The starting design was a 92-residue helical minibinder directed against ribosome maturation factor RimM from Caldanaerobius.

Target sequence: MLEYLIIGKIVKTHGIRGEVKVYPTTKDINRYDHLKWLYLEKTEQFTRYDVENVRYHKNMVILKLKGVDTREEAEKLVGGLLKVDRDHAIDLEEDEYFIGDIIDLEVYNVNGVCMGKVTDVISTGSNDVYVVNGPDGEVLIPAIKQYVKQIDIKKGMMVVEI

Starting binder: RSRETIRRVELLYRQLRRFARDSQEAWEVAAQAIAKFKRGIRFDLDLLADDDSNYTPEERVRERARLEGYLARADALERRVLAQIEAIRARQ

A model of the two together, with the target as the first chain:
């Protein structure tokens, strides 16, 4: 069970009043619209901030955090990763899963032969790629209906057809 | 991290050559993985160019060369993946 999801990275300051420019790492940039608080991870520190304001510029988010009111304060946050807890996750569409729910699933082919476990997920912006580690090494499986036939998180299994 | 990701996408290319010769959708997923990787590298290059980094001048040169190397590998792989997609489209 993952505690936190990365939603972006602070890449520079914006203006003189403590705003930061954020490069978003989530598919749904509108997630920031309703965000009331978030966590910043930098240099082994993990700090909660309340969100005062969000605005968008091209592919970037301009973010104002409560208590960060000068450029100098904002500069200390540059390079930090922005995270949210699982309760803030975007509503999932059918067939979408959190990475933490996919990790450690046992993977079987359609004949019931175990291929290994999911150890990682490569995000692509649309269909992900599951990294399955089995006895013969890593097998990479695009998360498309042609290959992924079933995911059962409760049983801890995935069925694939290659 | 970047080293692991480019290695895995290169592995994905080899696997799709063996298992997915005619699946345009599978090759498009590979292309999307490469495109996302390249965007991440370009983001890191842009960040390295900003003066808010903590690198020495020598470290900055080394880091830039490393990132550009990954970008070159990804570019080469992307051309191969796109060629596979074009070949599949031509057979349809």
């Amino acid at each position: 069970m993952l505690e936190y999801l990365i939603i972006g990275k602070i890449v520079k300051t914006h203006g003189i009043r403590g705003e930061v420019k954020v490069y978003p790492t989530t598919k749904d940039i509108n997630r920031y619209d309703h965000l009331k608080w978030l966590y910043l991870e930098k240099t082994e520190q993990f700090t909660r901030y309340d969100v005062e304001n969000v605005r968008y510029h091209k592919n970037m988010v301009i973010l104002k955090l409560k208590g960060v009111d000068t450029r100098e304060e904002a500069e200390k946050l540059v390079g930090g990763l922005l995270k949210v807890d699982r309760d803030h996750a975007i509503d999932l569409e059918e067939d979408e899963y959190f990475i933490g729910d996919i990790i450690d699933l046992e993977v079987y082919n359609v004949n019931g032969v175990c291929m290994g476990k999911v150890t990682d997920v490569i995000s692509t912006g649309s269909n992900d790629v599951y990294v399955v580690n089995g006895p013969d090494g890593e097998v990479l499986i695009p998360a498309i209906k042609q290959y992924v036939k079933q995911i059962d998180i409760k049983k801890g299994m995935m069925v694939v057809e290659i | 991290r970047s080293r692991e990701t480019i290695r895995r996408v290169e592995l994905l290319y080899r696997q799709l050559r063996r298992f997915a010769r005619d699946s345009q959708e599978a090759w498009e997923v590979a292309a999307q993985a490469i495109a996302k990787f390249k965007r991440g590298i370009r983001f890191d290059l842009d960040l390295l160019a900003d003066d808010d980094s903590n690198y020495t001048p020598e470290e900055r040169v080394r880091e830039r060369a490393r990132l550009e190397g990954y970008l070159a590998r990804a570019d080469a792989l992307e051309r191969r993946v796109l060629a596979q997609i074009e070949a599949i489209r031509a057979r349809q």

All structures and outcomes were computational predictions, so any gain, loss or preservation of binding was computed rather than measured. The binder's first helix crossed the target's strands, with Arg8 forming salt bridges to target Asp120 and Glu138, and Leu11 and Leu12 resting on target Leu140. The following loop reached target Gln146 and Ile162, and the second helix ran along the target loops bearing Thr124, Asn127 and Ile144. Each trial modified the baseline, the best design up to that point. Below, mutated residues are the binder's and their contact partners the target's.

Trial 1 changed Ala33 to His in the second helix, where alanine grazed target Thr124. This was expected to hurt. Histidine reached Ile122 as well, but the binder shifted and its Leu12 left target Val129, suggesting too little room for a ring.

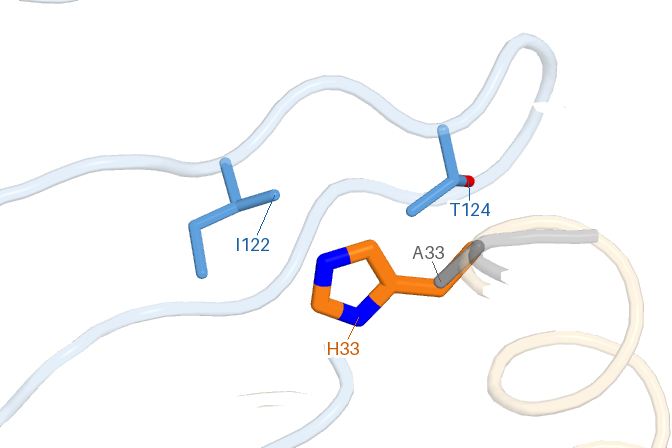
Ala33 to His beside target Ile122 and Thr124, with the old side chain gray, the new one orange and target residues blue. Throughout, dashed lines are the polar contacts of just the one model drawn; the description keeps to bonds found in a majority of the models.

Trial 2 combined Ala20 to Asn, at a loop position brushing target Tyr147, with Gln32 to Ala, at one hydrogen-bonded to Ser126. The pair was expected to help and became the baseline. Ala32 gave up that bond, but Asn20 formed a backbone-to-backbone hydrogen bond with Ile162, and binder Leu16 met target Pro142. A better-seated loop may have been responsible, though neither mutation was tested alone.

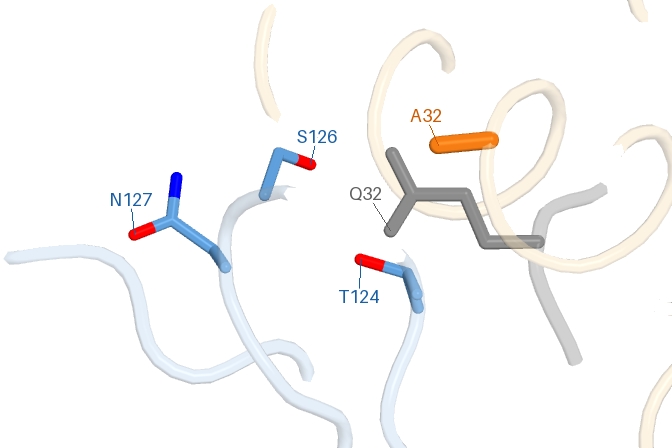
Gln32 to Ala near target Thr124, Ser126 and Asn127.

Trial 3 introduced Arg21 to Lys and Ala33 to Arg. In the loop, Arg21 held a salt bridge to target Glu161 and hydrogen bonds to Gln146 and Tyr147; Ala33 lay against Thr124. The combination was expected to hurt badly. Lysine preserved those bonds, while Arg33 extended to Ile122, so crowding at position 33 was a plausible but unproven cause.

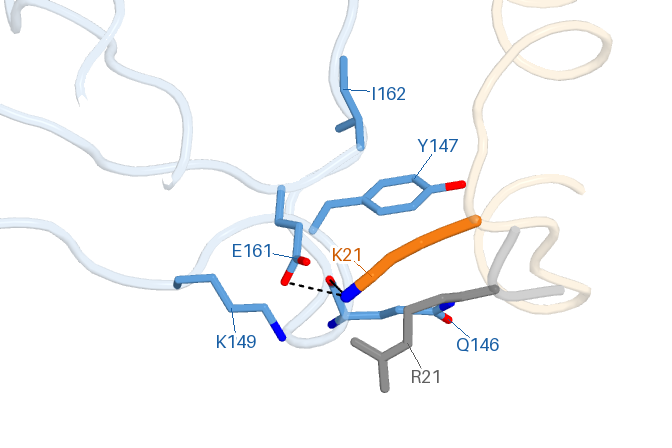
Arg21 to Lys among target Gln146, Tyr147 and Glu161.

In trial 4, Val29 to Gln replaced a second-helix residue nestled against target Asn127 and Pro142. The mutation was expected to hurt severely. The binder could no longer be placed reliably, perhaps because a longer, polar side chain suited this compact site poorly.

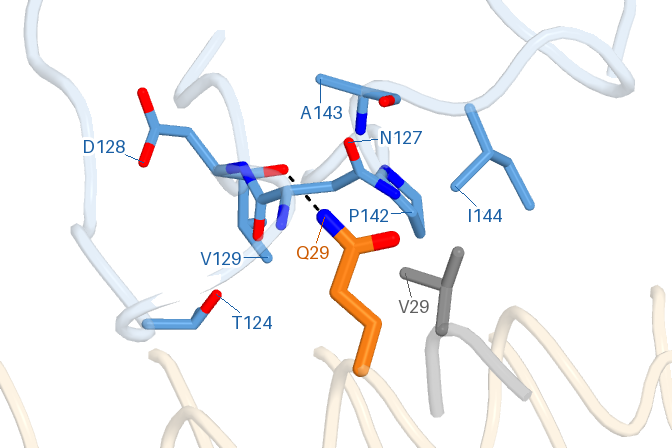
Val29 to Gln near target Asn127 and Pro142.

Trial 5 altered the loop with Phe19 to Met and Ser23 to Ala. Phenylalanine had contacted target Tyr147 and Ile162, and serine had hydrogen-bonded to Gln146. Little change was expected, and the baseline stood. Methionine kept Ile162, while the hydrogen bonds from binder positions 20 and 23 disappeared; neither seemed essential.

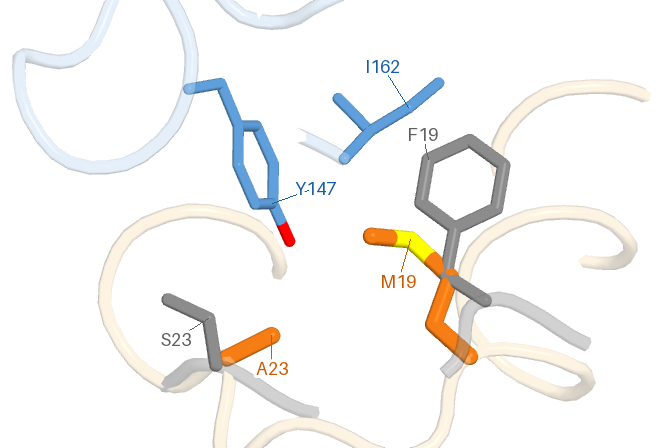
Phe19 to Met and Ser23 to Ala, with target Tyr147 and Ile162.

Trial 6 paired Leu11 to Trp, where leucine covered target Glu138 and Leu140, with Arg21 to Val, at the salt bridge to Glu161. Together they were expected to hurt greatly. Tryptophan bonded to the Glu138 backbone, but valine merely skimmed Tyr147. Losing arginine's polar network was a likely cost, although the bulky indole may also have disturbed the first helix.

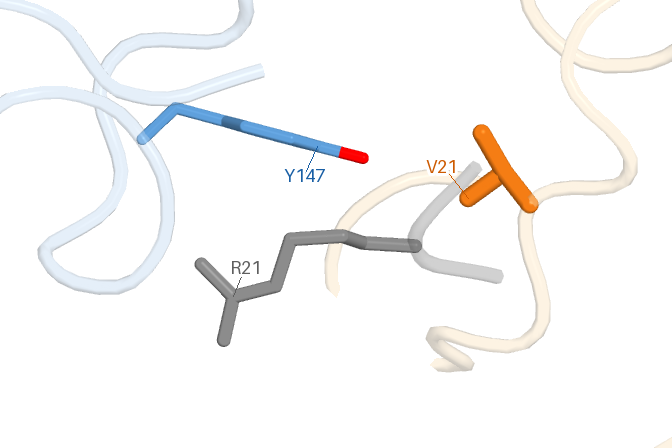
Arg21 to Val beside target Tyr147.

Trial 7 tested Ala26 to Trp and Leu47 to Ala in the second helix. Ala26 sat against target Tyr147, and Leu47 only glanced off His57. The changes were expected to hurt heavily, and no dependable binding arrangement emerged. Tryptophan may have overfilled the space beside Tyr147, or losing leucine may have loosened the binder's fold.

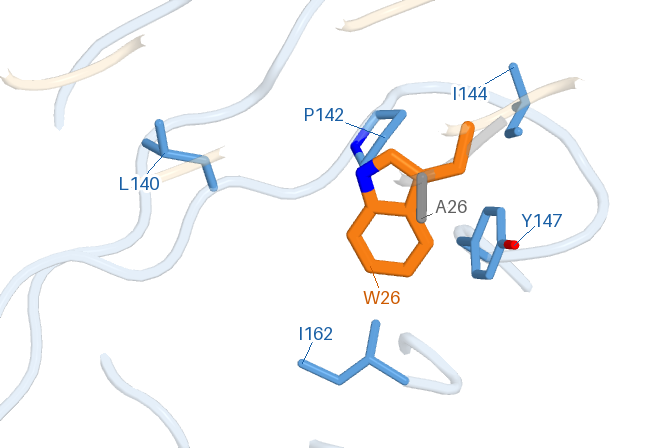
Ala26 to Trp near target Pro142, Ile144 and Tyr147.

Trial 8 made Lys36 to Asn and Glu59 to Trp. Lys36 had lain along target Ser123 and Thr124, bonding to the Ser123 backbone, whereas Glu59, in the third helix, had no lasting partner. These mutations were expected to help and were carried forward. Asparagine retained the bond and the Thr124 contact, and tryptophan stayed clear of the target, so the contacts did not explain the gain.

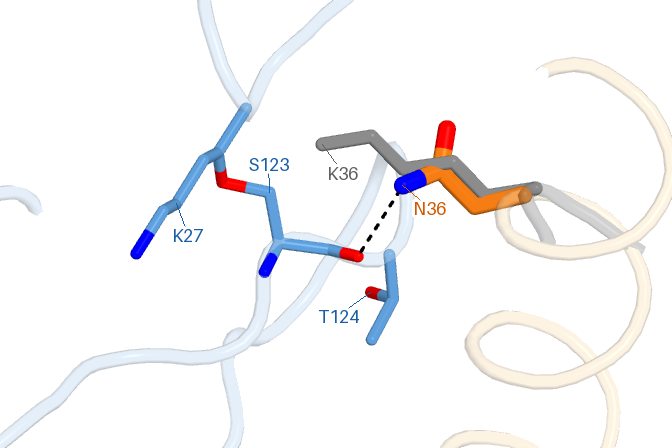
Lys36 to Asn beside target Ser123 and Thr124.

In trial 9, Val29 to Ile, against target Asn127 and Pro142, accompanied Phe43 to His, against Tyr23 and Met60. The pair was expected to make little difference and was not retained. Isoleucine, branched and nonpolar like valine, kept both partners. Histidine disengaged from the target, suggesting that the contacts of Phe43 contributed little.

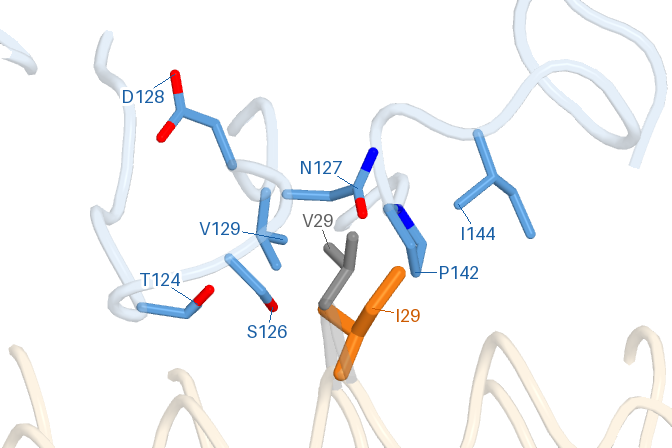
Val29 to Ile near target Asn127 and Pro142.

Trial 10 changed Phe19 to Tyr, at the loop residue leaning on target Ile162. The added hydroxyl was expected to help, and this design became the baseline. Tyrosine contacted both Tyr147 and Ile162 and hydrogen-bonded to the Leu140 backbone. It probably supplied a polar anchor while preserving the ring's hydrophobic contact.

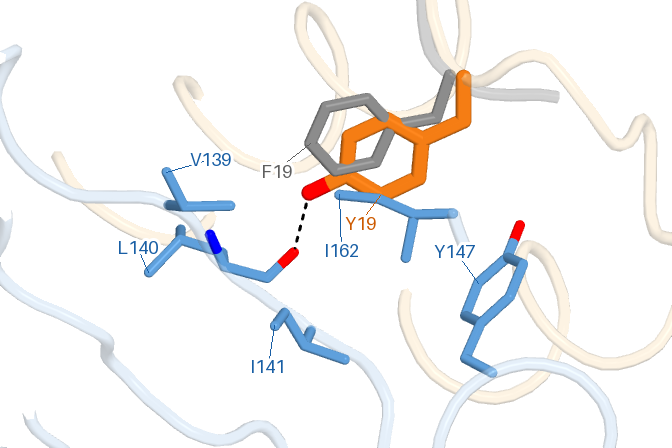
Phe19 to Tyr among target Leu140, Tyr147 and Ile162.

Trial 11 combined Leu16 to Ile with Val29 to His. Both original residues touched target Pro142, with Leu16 also meeting Tyr147 and Val29 meeting Asn127. This pairing was expected to hurt substantially. Histidine bonded to the Asn127 and Asp128 backbones, but Ile16 withdrew from Pro142 and binder Tyr19 lost its hydrogen bond. The new polar contacts apparently could not offset a poorer fit around the proline.

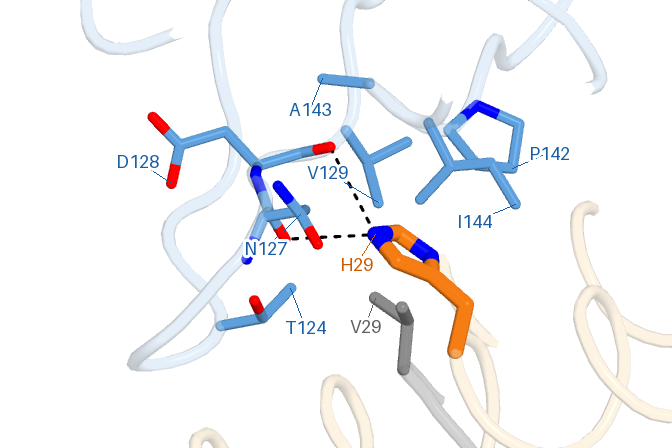
Val29 to His near target Asn127, Asp128 and Pro142.

Trial 12 involved Arg1 to Val, near the like charge of target Lys9, and Asn36 to Tyr, at the bond to the Ser123 backbone. The two were expected to hurt. Valine made no persistent contact, and tyrosine spread over Ser123, Thr124 and Gly125 without the hydrogen bond. That loss, along with binder Leu16 leaving target Pro142, may have outweighed any relief of repulsion.

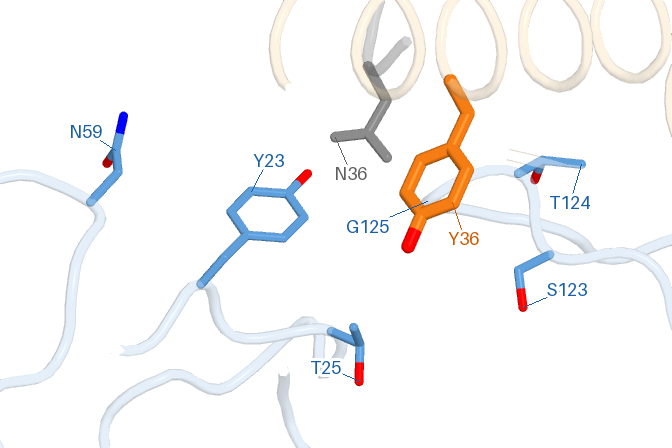
Asn36 to Tyr beside target Ser123, Thr124 and Gly125.

Trial 13 made Ala33 to Gln, where alanine lightly touched target Thr124. The substitution was expected to hurt. Glutamine bonded to the Ile122 backbone and reached Val129, but binder Leu12 lost Val129 and binder Asn36 lost its hydrogen bond. As with histidine, a larger residue seemed to gain contacts at its neighbours' expense.

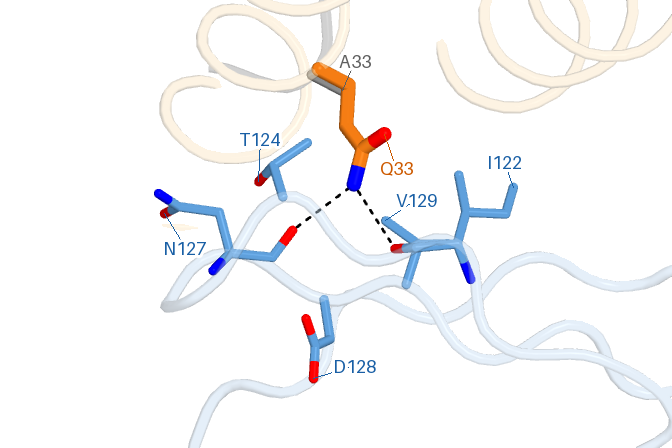
Ala33 to Gln among target Ile122, Thr124 and Val129.

Trial 14 joined Gln15 to Ile with Ala33 to Met. In the first helix, Gln15 hydrogen-bonded to the backbone at target Glu138 and Leu140, while Ala33 grazed Thr124. These changes were expected to hurt. Isoleucine rested on Val139 and Leu140 without either bond, methionine reached Ile122, and binder Tyr19 lost its bond too. Both an unsatisfied strand edge and crowding at position 33 could have contributed.

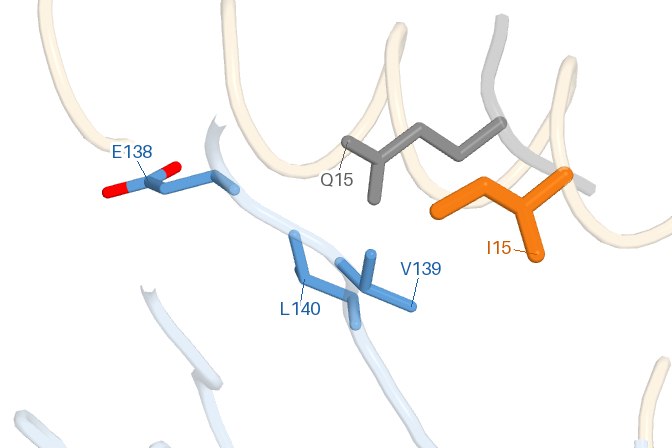
Gln15 to Ile along target Glu138, Val139 and Leu140.

Trial 15 applied Asn36 to Lys, restoring the original residue where asparagine engaged target Ser123 and Thr124. No appreciable effect was expected, so Asn36 remained. Lysine made the same backbone hydrogen bond. This hinted that the gain in trial 8 owed more to Trp59, although the baseline had since changed.

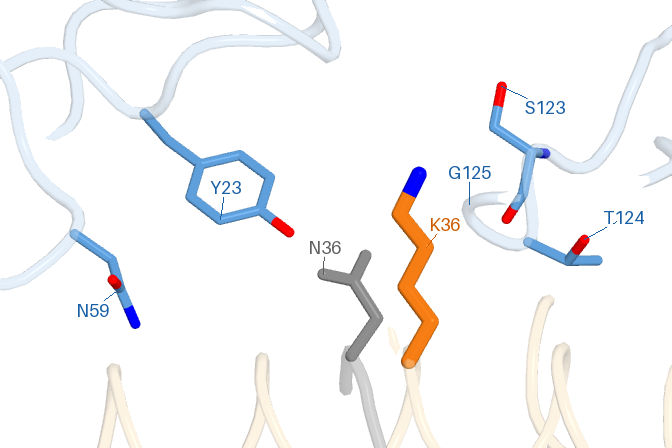
Asn36 to Lys beside target Ser123 and Thr124.

Trial 16 examined Ile41 to Val in the second helix and Asp51 to Pro in the following loop, neither position being in sustained contact with the target. The pair was expected to be neutral and was set aside. Both replacements also stayed off the interface, which probably explained the tolerance.

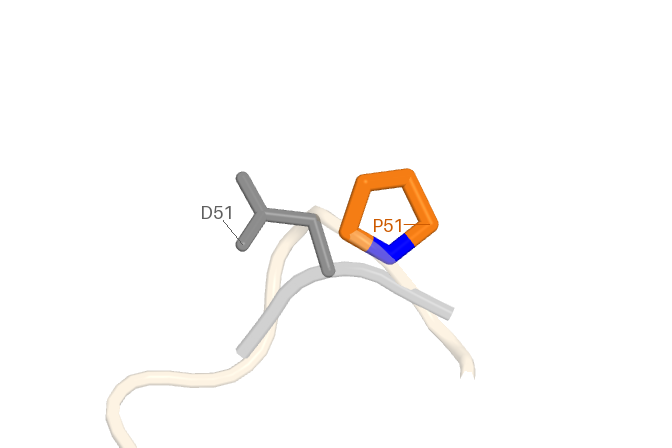
Asp51 to Pro, with no target residue close enough to be drawn.

Trial 17 combined Phe43 to Asn, against target Met60, with Asn54 to Gly, at a loop position without a regular partner. The calculations indicated that this would hurt. Asn43 nevertheless hydrogen-bonded to target Lys21 and the His57 backbone, and binder Asp44 gained a salt bridge to target Lys12. The contacts did not account for the decline, though glycine may have made the loop too flexible.

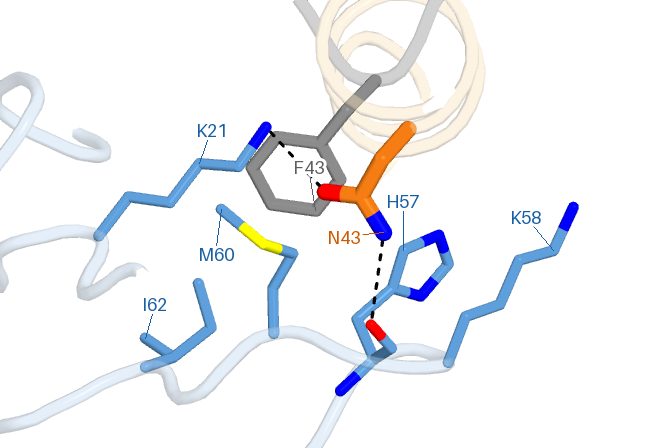
Phe43 to Asn among target Lys21, His57 and Met60.

Trial 18 paired Gln15 to Glu, at the two bonds to the target strand, with Asn54 to Gln, away from the interface. These mutations were expected to hurt considerably. Gln54 found no partner, while Glu15 kept the Leu140 bond but lost the one to Glu138, and binder Tyr19 lost its own. A carboxylate cannot donate a hydrogen bond to a backbone carbonyl, and its charge probably sat poorly near Glu138.

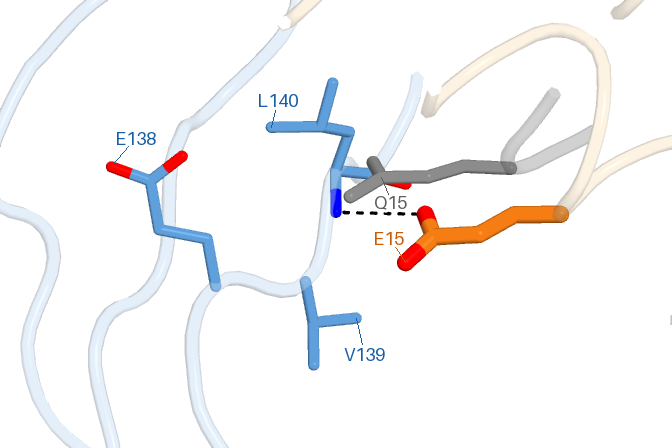
Gln15 to Glu along target Glu138, Val139 and Leu140.

The best design was that of trial 10, carrying Phe19 to Tyr, Ala20 to Asn, Gln32 to Ala, Lys36 to Asn and Glu59 to Trp. It had a confidently modelled interface and was predicted to bind far better than the start.

Final binder: RSRETIRRVELLYRQLRRYNRDSQEAWEVAAAAIANFKRGIRFDLDLLADDDSNYTPEWRVRERARLEGYLARADALERRVLAQIEAIRARQ

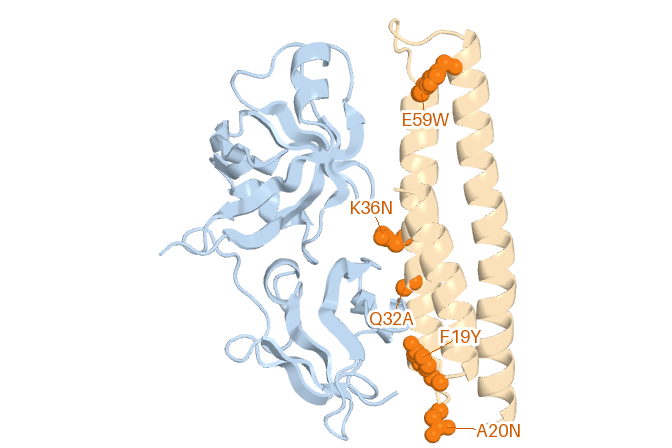
The final complex, with the target pale blue, the binder pale orange and side chains differing from the start as orange spheres.

Overall, the predictions favored hydrogen bonds to the target's backbone around a closely fitted hydrophobic patch. Binder Gln15 and Tyr19 suited the strand from target Glu138 to Leu140, and either Asn36 or Lys36 served target Ser123. Binder Leu11, Leu12 and Leu16 covered target Val129, Leu140 and Pro142, with valine or isoleucine fitting at binder position 29. Binder Arg7, Arg8 and Arg21 complemented target Asp120, Glu138 and Glu161, although the first two were never varied.

The predictions disfavored anything tried in place of Ala33 and longer polar residues at binder position 29. With less certainty, because the mutations came in pairs, they also argued against bulk at position 26 and against replacing Gln15 or Arg21. Added contacts were generally unrewarded when they displaced existing ones.